# A nanobody on the helices of a Halovenus repeat protein

The surface this nanobody covered was made of helices and a connecting loop on a tetratricopeptide repeat-containing protein from Halovenus. One helical stretch was rich in arginine and histidine, the loop carried aspartates and small residues, and the next stretch mixed charged, aromatic and aliphatic side chains.

Target sequence: MSHDSPPDVTAVLGQLLSAGQQAAEDGDTETALSTVESAERVISNKVPNEHERKRLLHGCQRVRAHLGPDGTGDGAVAAEYLAAMERQVGEE

Starting nanobody: EVQLVESGGGLVQAGGSLRLSCAASGSVSSISIMGWYRQAPGKQRVVVASIRESGSTAYSNSVKGRFTISRDNAKNTVYLQMNSLKPEDTAVYYCWLDDDLLIEYWGQGTQVTVSS

In silico complex, binder last:
Amino acid sequence: MSHDSPPDVTAVLGQLLSAGQQAAEDGDTETALSTVESAERVISNKVPNEHERKRLLHGCQRVRAHLGPDGTGDGAVAAEYLAAMERQVGEE
Amino acid sequence: EVQLVESGGGLVQAGGSLRLSCAASGSVSSISIMGWYRQAPGKQRVVVASIRESGSTAYSNSVKGRFTISRDNAKNTVYLQMNSLKPEDTAVYYCWLDDDLLIEYWGQGTQVTVSS
């Protein structure tokens, strides 16, 4: 179940996902969405394992689905997805 | 394999009600979030309602106060009670779930048509 992301990619993603989770919990939708956009670029460009990349990108899509203009506006659900992504990034 | 089985769609007059159900079957060890998306003609699929394992719910603004999501954890089944339906609610409604590993599963979709 471990994936071969380089340690510096794992560290950057962990920082972005943690910051996004905090922003979502705080109701700062713009920051949460901007952070997810940054995380999505790192995932797309730097995560080599296809299964890990797809699951992480799926998490990004769910955050946008909830916090975007047609979503629920629920920061707690968005934060739950960001936390799940952070756990996957940290797996061996 | 996880399979989602949806039911309850159909044609209804404005102001009416429908109840959608979606049962998850197969080897589902942990379900984090279940819910419903819908896709109106010519539009992107958007979230309608979600329910977490804890029972906490979230709704899009367009359905708040009219729709109620619930789940039966023992049956891995999610329900969407849709009241006060409007023509704008016309869409294909998709059941979905995410497990705690962010693996997603989708139902085939059920058509809801609200006539004026």

No binding was measured here, so every structure and outcome is a computed prediction. Residues are numbered sequentially along each chain, without an antibody numbering scheme. Each variant was compared with the parent sequence, meaning the best design up to that point.

## CDR3 and the flank of CDR2

According to the prediction, the L102K variant bound the target worse than the parent sequence. The binder's Leu102, in CDR3, had rested against Arg55, Tyr81, Ala84 and Met85 of the target. With lysine, the complex could not be modelled reliably. A positive charge plausibly suited neither the greasy side chains nor the arginine beside them.

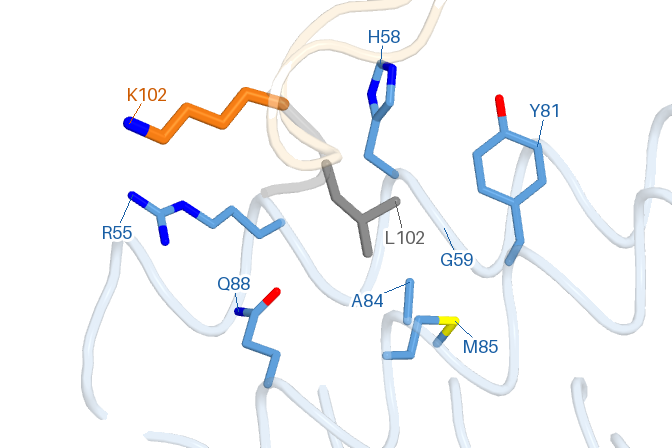
L102K near target Arg55, Tyr81, Ala84 and Met85, with the old side chain in gray, the new one in orange and target residues in blue. Each close-up shows one of several predicted models, with close polar atoms joined by dashes; the text follows the consensus of the predictions, so the two can differ.

For binding to the target, D98E was predicted to be detrimental. Asp98 in the binder's CDR3 had hydrogen-bonded to target His58 and Tyr81 and formed a salt bridge with Arg62. The glutamate variant's placement was uncertain. Since the charge was unchanged, the extra methylene may have pushed the carboxylate out of register with these partners.

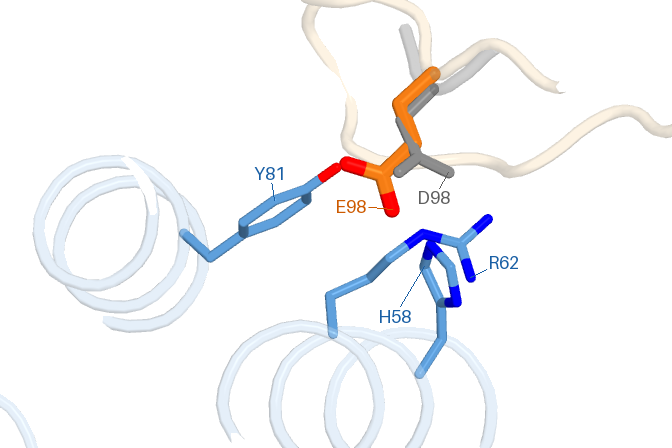
D98E laid onto the earlier design's pose, with target His58, Arg62 and Tyr81.

The short version for Y59F was likely no change in binding. This CDR2 residue only grazed target Thr72, with or without its hydroxyl, which suggested that the group contributed little. The parent sequence stayed.

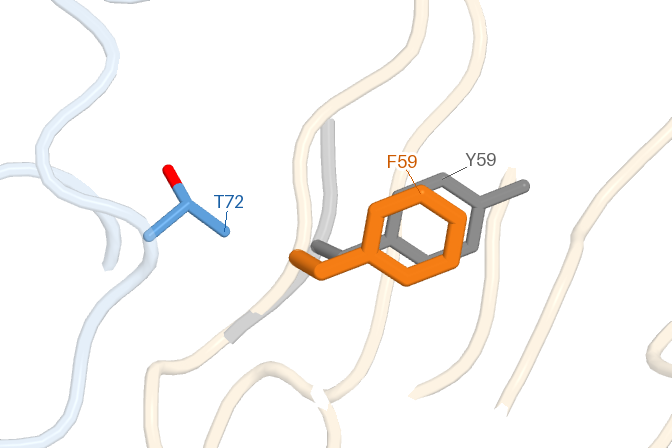
Y59F beside target Thr72.

On this prediction, L102W made binding much weaker. Leucine's fit among target Arg55, Tyr81, Ala84 and Met85 gave way to a complex with no dependable geometry. Tryptophan is hydrophobic too, but its rigid double ring was probably too large for the space.

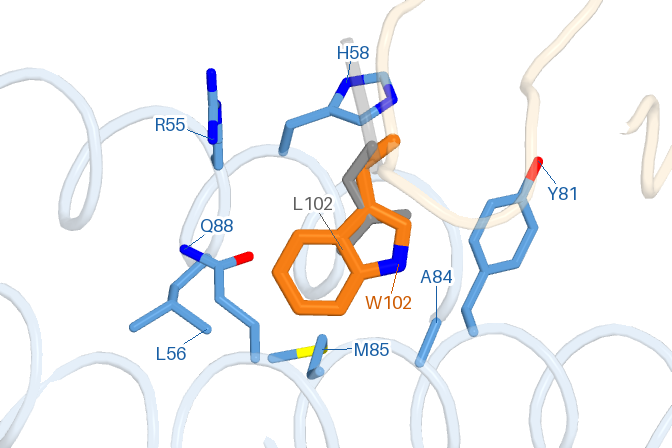
L102W among target Arg55, His58, Tyr81, Ala84 and Met85.

## CDR1 and the edges of the site

As a result of I33A, predicted affinity was neither gained nor lost. Ile33 in the binder's CDR1 had leaned on target Glu80 and Tyr81, whereas alanine only brushed Tyr81. That packing appeared dispensable, but removing it offered no advantage.

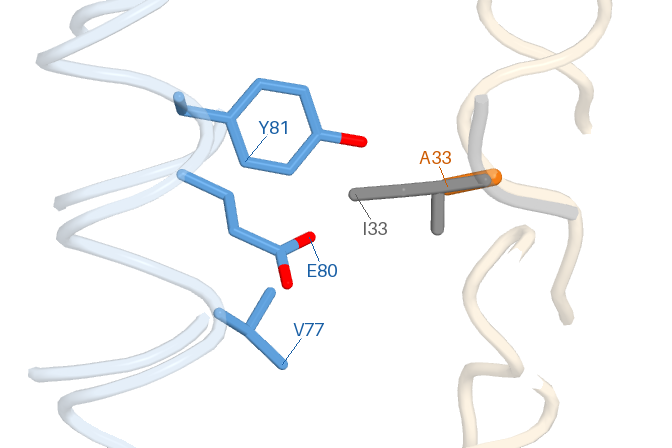
I33A with target Val77, Glu80 and Tyr81.

The binder bearing S32T was expected to stick about as well as the parent sequence. Its CDR1 serine had hydrogen-bonded to target Glu80, and threonine simply sat against that residue. The hydrogen bond seemed to be worth no more than the contact that replaced it.

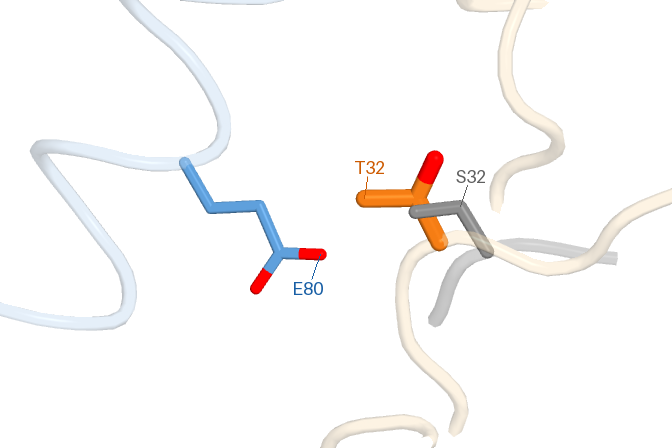
S32T beside target Glu80.

The I103V variant, according to the prediction, bound no differently from the parent sequence. Both versions of this CDR3 residue lay at the fringe of target Arg55, so a missing methyl group had little to disturb. The binder's framework Val46 also lost contact with target Asp70, at no evident cost.

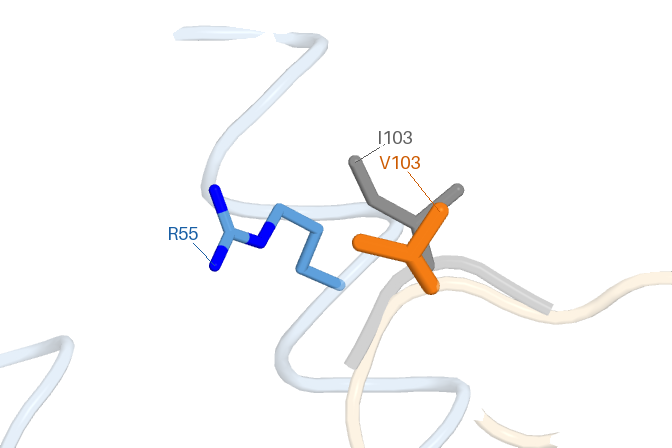
I103V near target Arg55.

Together, I33M, L101D and E104Q were predicted to be detrimental to binding. The binder's Met33 touched target Val77 in place of Glu80 and stayed against Tyr81. In CDR3, Asp101 kept leucine's backbone hydrogen bond to target Gln88, while Gln104 remained against target His58 and hydrogen-bonded to it, but lacked glutamate's salt bridge to Arg62.

Contacts shifted farther away too. The binder's Val46 and Val47 left target Asp70, Gly71 and Thr72, Val47 met Ala65 instead, and the binder's Ser50 hydrogen-bonded to His66. No single edit could be blamed, and none was kept.

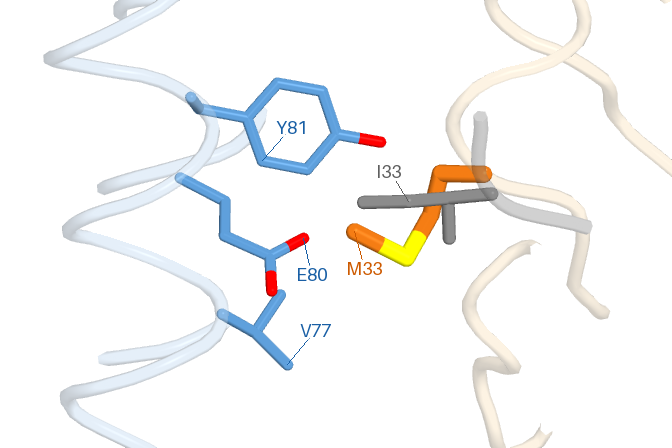
I33M with target Val77, Glu80 and Tyr81.

For T57R, the short version was likely no change in binding. Threonine at this CDR2 position had made only glancing contact with target Asp74, and arginine did the same. The opposite charges did not form a salt bridge, so the parent sequence stood.

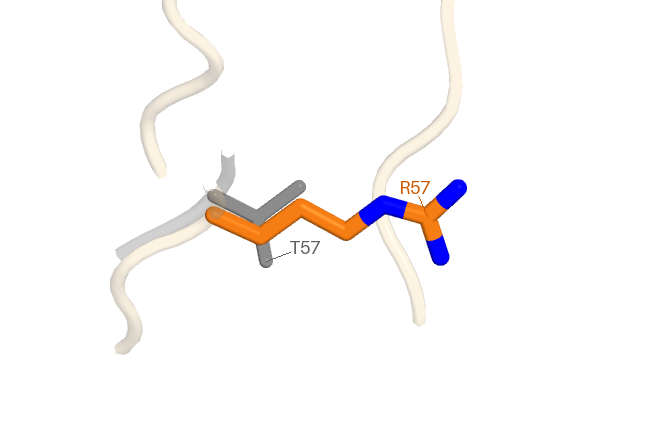
T57R, with no target residue close enough to be drawn.

The combination of I33W, L101A and E104L left modelled binding no different. The binder's Trp33 covered target Glu80 and Tyr81 as isoleucine had, and the backbone hydrogen bond from position 101 moved from target Gln88 to Arg55. Leu104 stayed against target His58 but could not form the salt bridge to Arg62. In the framework, Tyr37 lost its hydrogen bond to Arg62 and its contact with Ala65, and Val47 lost Gly71.

The salt bridge from position 104 was therefore not essential in this setting, although gains and losses may have cancelled. These edits were not carried forward.

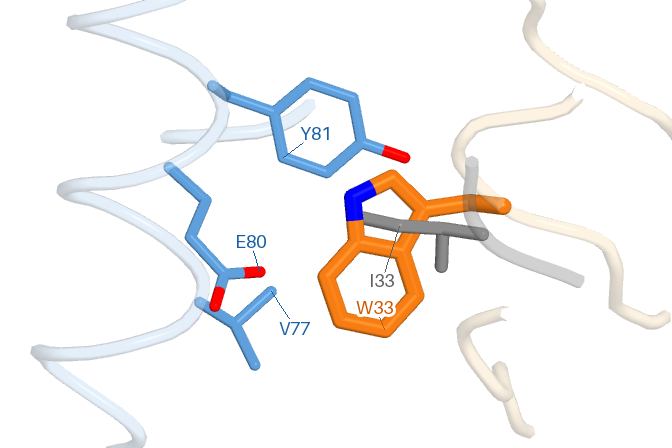
I33W with target Val77, Glu80 and Tyr81.

As a result of S32W, predicted affinity was gained. Where the binder's serine had offered a hydrogen bond to target Glu80, tryptophan spread across Glu80, Tyr81 and Ala84. Threonine had made no difference here, so the benefit plausibly came from a broad ring covering more of the helix. This variant became the parent sequence.

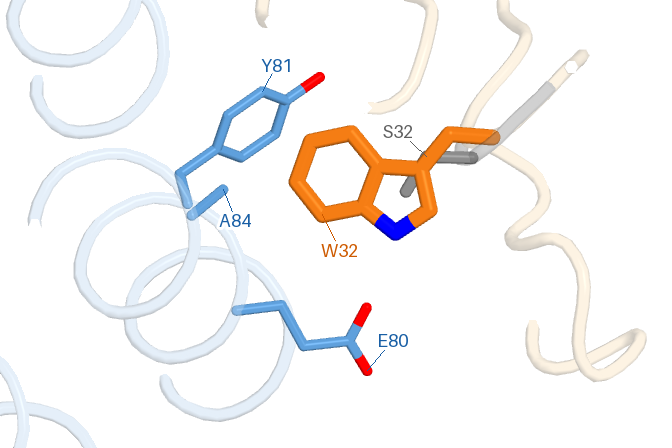
S32W with target Glu80, Tyr81 and Ala84.

## CDR3 between the helices

The binder bearing L102D was predicted to stick far worse than the parent sequence. Leucine's contacts with target Arg55, Tyr81, Ala84 and Met85 were replaced by an uncertain binding mode. Even with an arginine nearby, shielding a carboxylate from water among nonpolar groups was probably too costly. Both signs of charge had now fared poorly here.

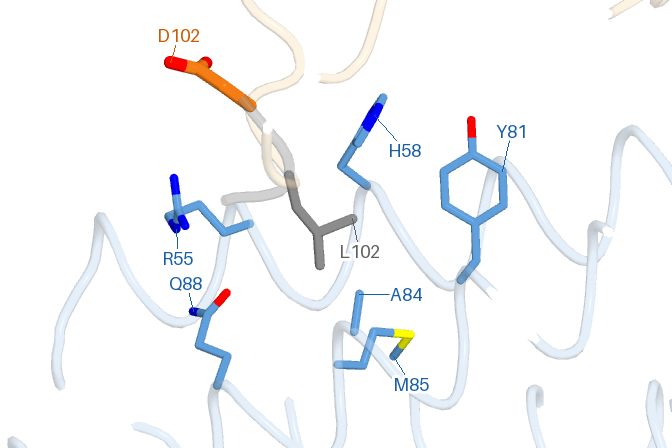
L102D among target Arg55, Tyr81, Ala84 and Met85.

According to the prediction, the L101Y variant bound about as well as the parent sequence. In the S32W background, the binder's residue 101 hydrogen-bonded to target Arg55 through its backbone, which tyrosine did just as leucine had. Neighbouring Leu102 picked up a contact with target Gln88, but the new ring found no partner, and the edit was not kept.

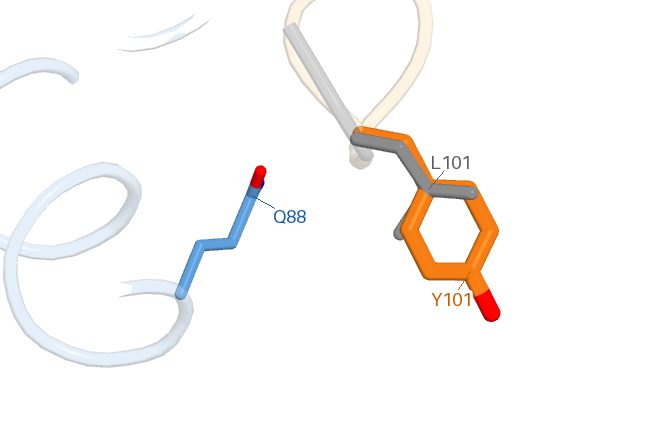
L101Y near target Gln88.

For binding, D98W was predicted to be severely detrimental. It removed the binder carboxylate that had linked target His58, Arg62 and Tyr81, and no trustworthy arrangement emerged for the variant. Taken with the glutamate result, this suggested that the site wanted both a negative charge and a short side chain.

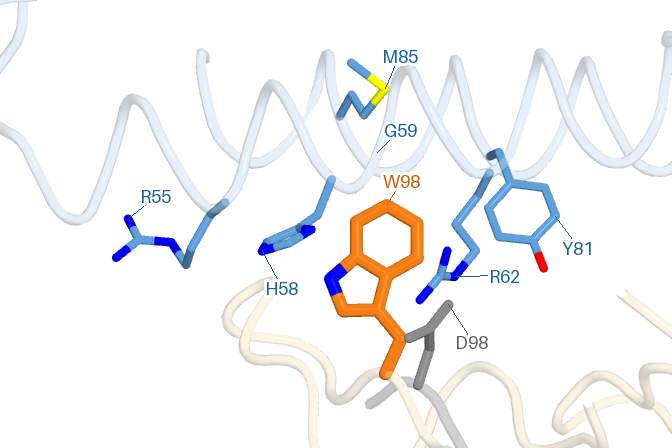
D98W among target Arg55, His58, Arg62, Tyr81 and Met85.

The short version for W32Y, W96Y and L102V together was likely better binding. The binder's Tyr32 made no lasting contact, giving up tryptophan's hold on target Glu80, Tyr81 and Ala84. Tyr96 in CDR3 lay against target Arg62, as Trp96 had. Val102 touched target Gln88 in place of leucine's partners, Arg55, Tyr81, Ala84 and Met85.

Meanwhile, the binder's unedited Leu101 gained contact with target Glu80 and Tyr81, and its backbone hydrogen bond switched from Arg55 to His58. CDR3 seemed to have resettled, with Leu101 taking over surface that Trp32 had covered. The credit could not be divided among the edits, and all three entered the parent sequence.

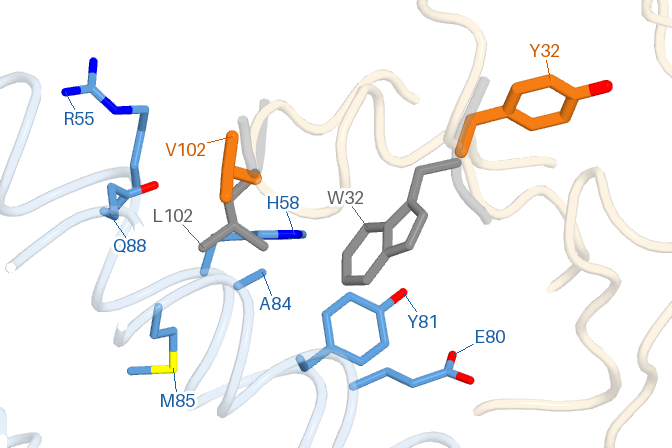
L102V and W32Y with target Arg55, Glu80, Tyr81, Ala84, Met85 and Gln88.

The CDR3 edits D100W, L101W and E104Y made binding much weaker on this prediction. The binder's Asp100 had skimmed target Ala84 and Arg87. Leu101 had lain against Glu80, Tyr81 and Ala84 with its backbone bonded to His58, and Glu104 had hydrogen-bonded to His58 and paired with Arg62.

The variant could not be placed with any certainty. Crowding from the large rings and the loss of acids facing target arginines were both plausible causes, but they could not be separated.

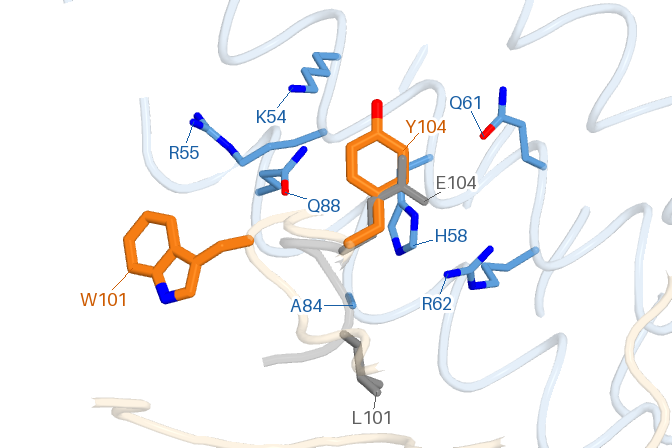
L101W and E104Y laid onto the earlier design's pose, with target Arg55, His58, Arg62, Ala84 and Gln88.

As a result of L101Y in this newer parent sequence, predicted affinity was gained. The binder's Tyr101 lay against target Glu80 and Tyr81, without leucine's contact to Ala84 or its backbone bond to His58. The binder's Ile33 shifted from target Tyr81 to Val77.

The contacts alone did not explain the gain. Still, the same edit had been neutral when position 101 engaged the target through its backbone, so the ring may have become useful only once it faced the helix. Tyr101 was carried forward.

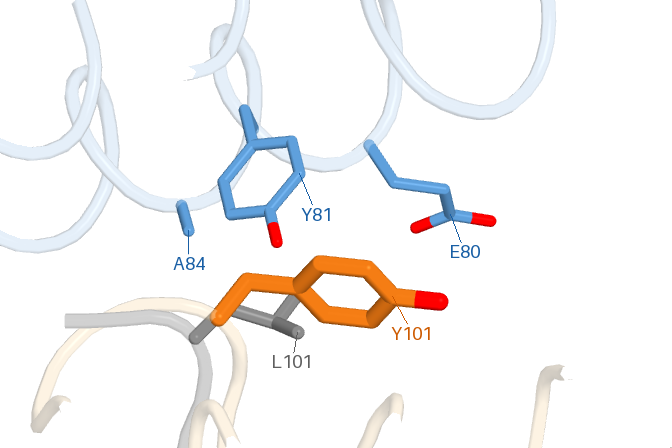
L101Y with target Glu80, Tyr81 and Ala84.

## Across the CDRs

The binder bearing I33T, T57Y and Y96W was expected to stick far worse than the parent sequence. Its Thr33 exchanged isoleucine's contact with target Val77 for a hydrogen bond to Tyr81. Tyr57 only skirted target Asp74, as threonine had, along with Ala76 and Val77. Trp96 stayed on target Arg62 and also reached His66.

Elsewhere, the binder's Asp98 lost its salt bridge to Arg62, Tyr37 lost Ala65, and Val102 lost Gln88. The broken salt bridge fitted the earlier sensitivity of position 98, though which edit disturbed it remained unknown. All three were left behind.

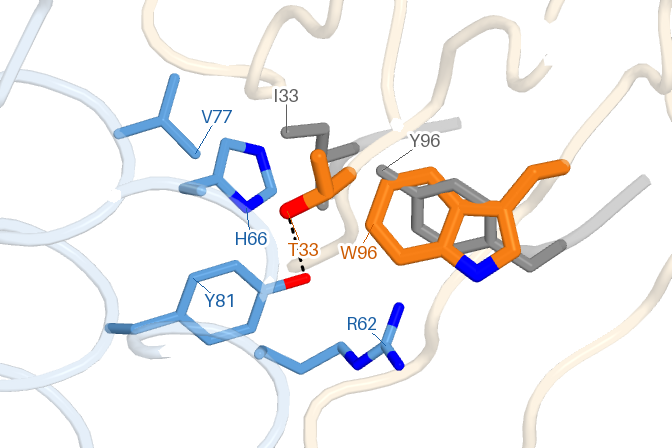
Y96W and I33T with target Arg62, His66, Val77 and Tyr81.

## The whole interface

The best design carried S32Y, W96Y, L101Y and L102V relative to the start. It was predicted to bind far better than the starting nanobody, with a confidently modelled interface.

Final nanobody: EVQLVESGGGLVQAGGSLRLSCAASGSVSSIYIMGWYRQAPGKQRVVVASIRESGSTAYSNSVKGRFTISRDNAKNTVYLQMNSLKPEDTAVYYCYLDDDYVIEYWGQGTQVTVSS

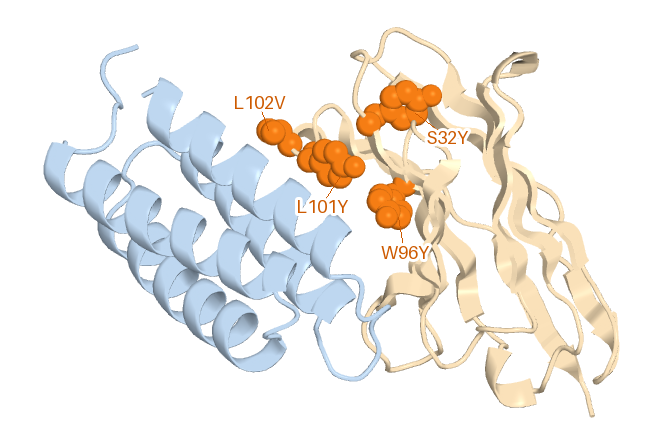
The final complex, with the target in pale blue, the binder in pale orange and side chains that differ from the start as orange spheres.

The predictions favored a binder that gathered around target Arg62. The clearest requirement was a short acid at binder position 98, pairing with that arginine and hydrogen-bonding to His58 and Tyr81. The binder's aromatic Tyr37, Tyr96 and Trp106 also lay against Arg62, and Glu104 added a salt bridge that appeared less critical.

On the other helix, they favored a ring over target Glu80 and Tyr81, supplied first by Trp32 and finally by Tyr101, whose value depended on the surrounding edits. Position 102 suited a modest aliphatic side chain, ending as valine against target Arg55 and Gln88. The binder's Arg52 and Asp100 paired with target Glu80 and Arg87, and its Val47 and Ala58 covered the target loop, although none of these was edited alone. Single edits at binder positions 33, 57, 59 and 103 changed little.

The changes to avoid, on these predictions, were a longer or bulkier residue at 98, a charge or a tryptophan at 102, and loading CDR3 with several large rings at the expense of its acids.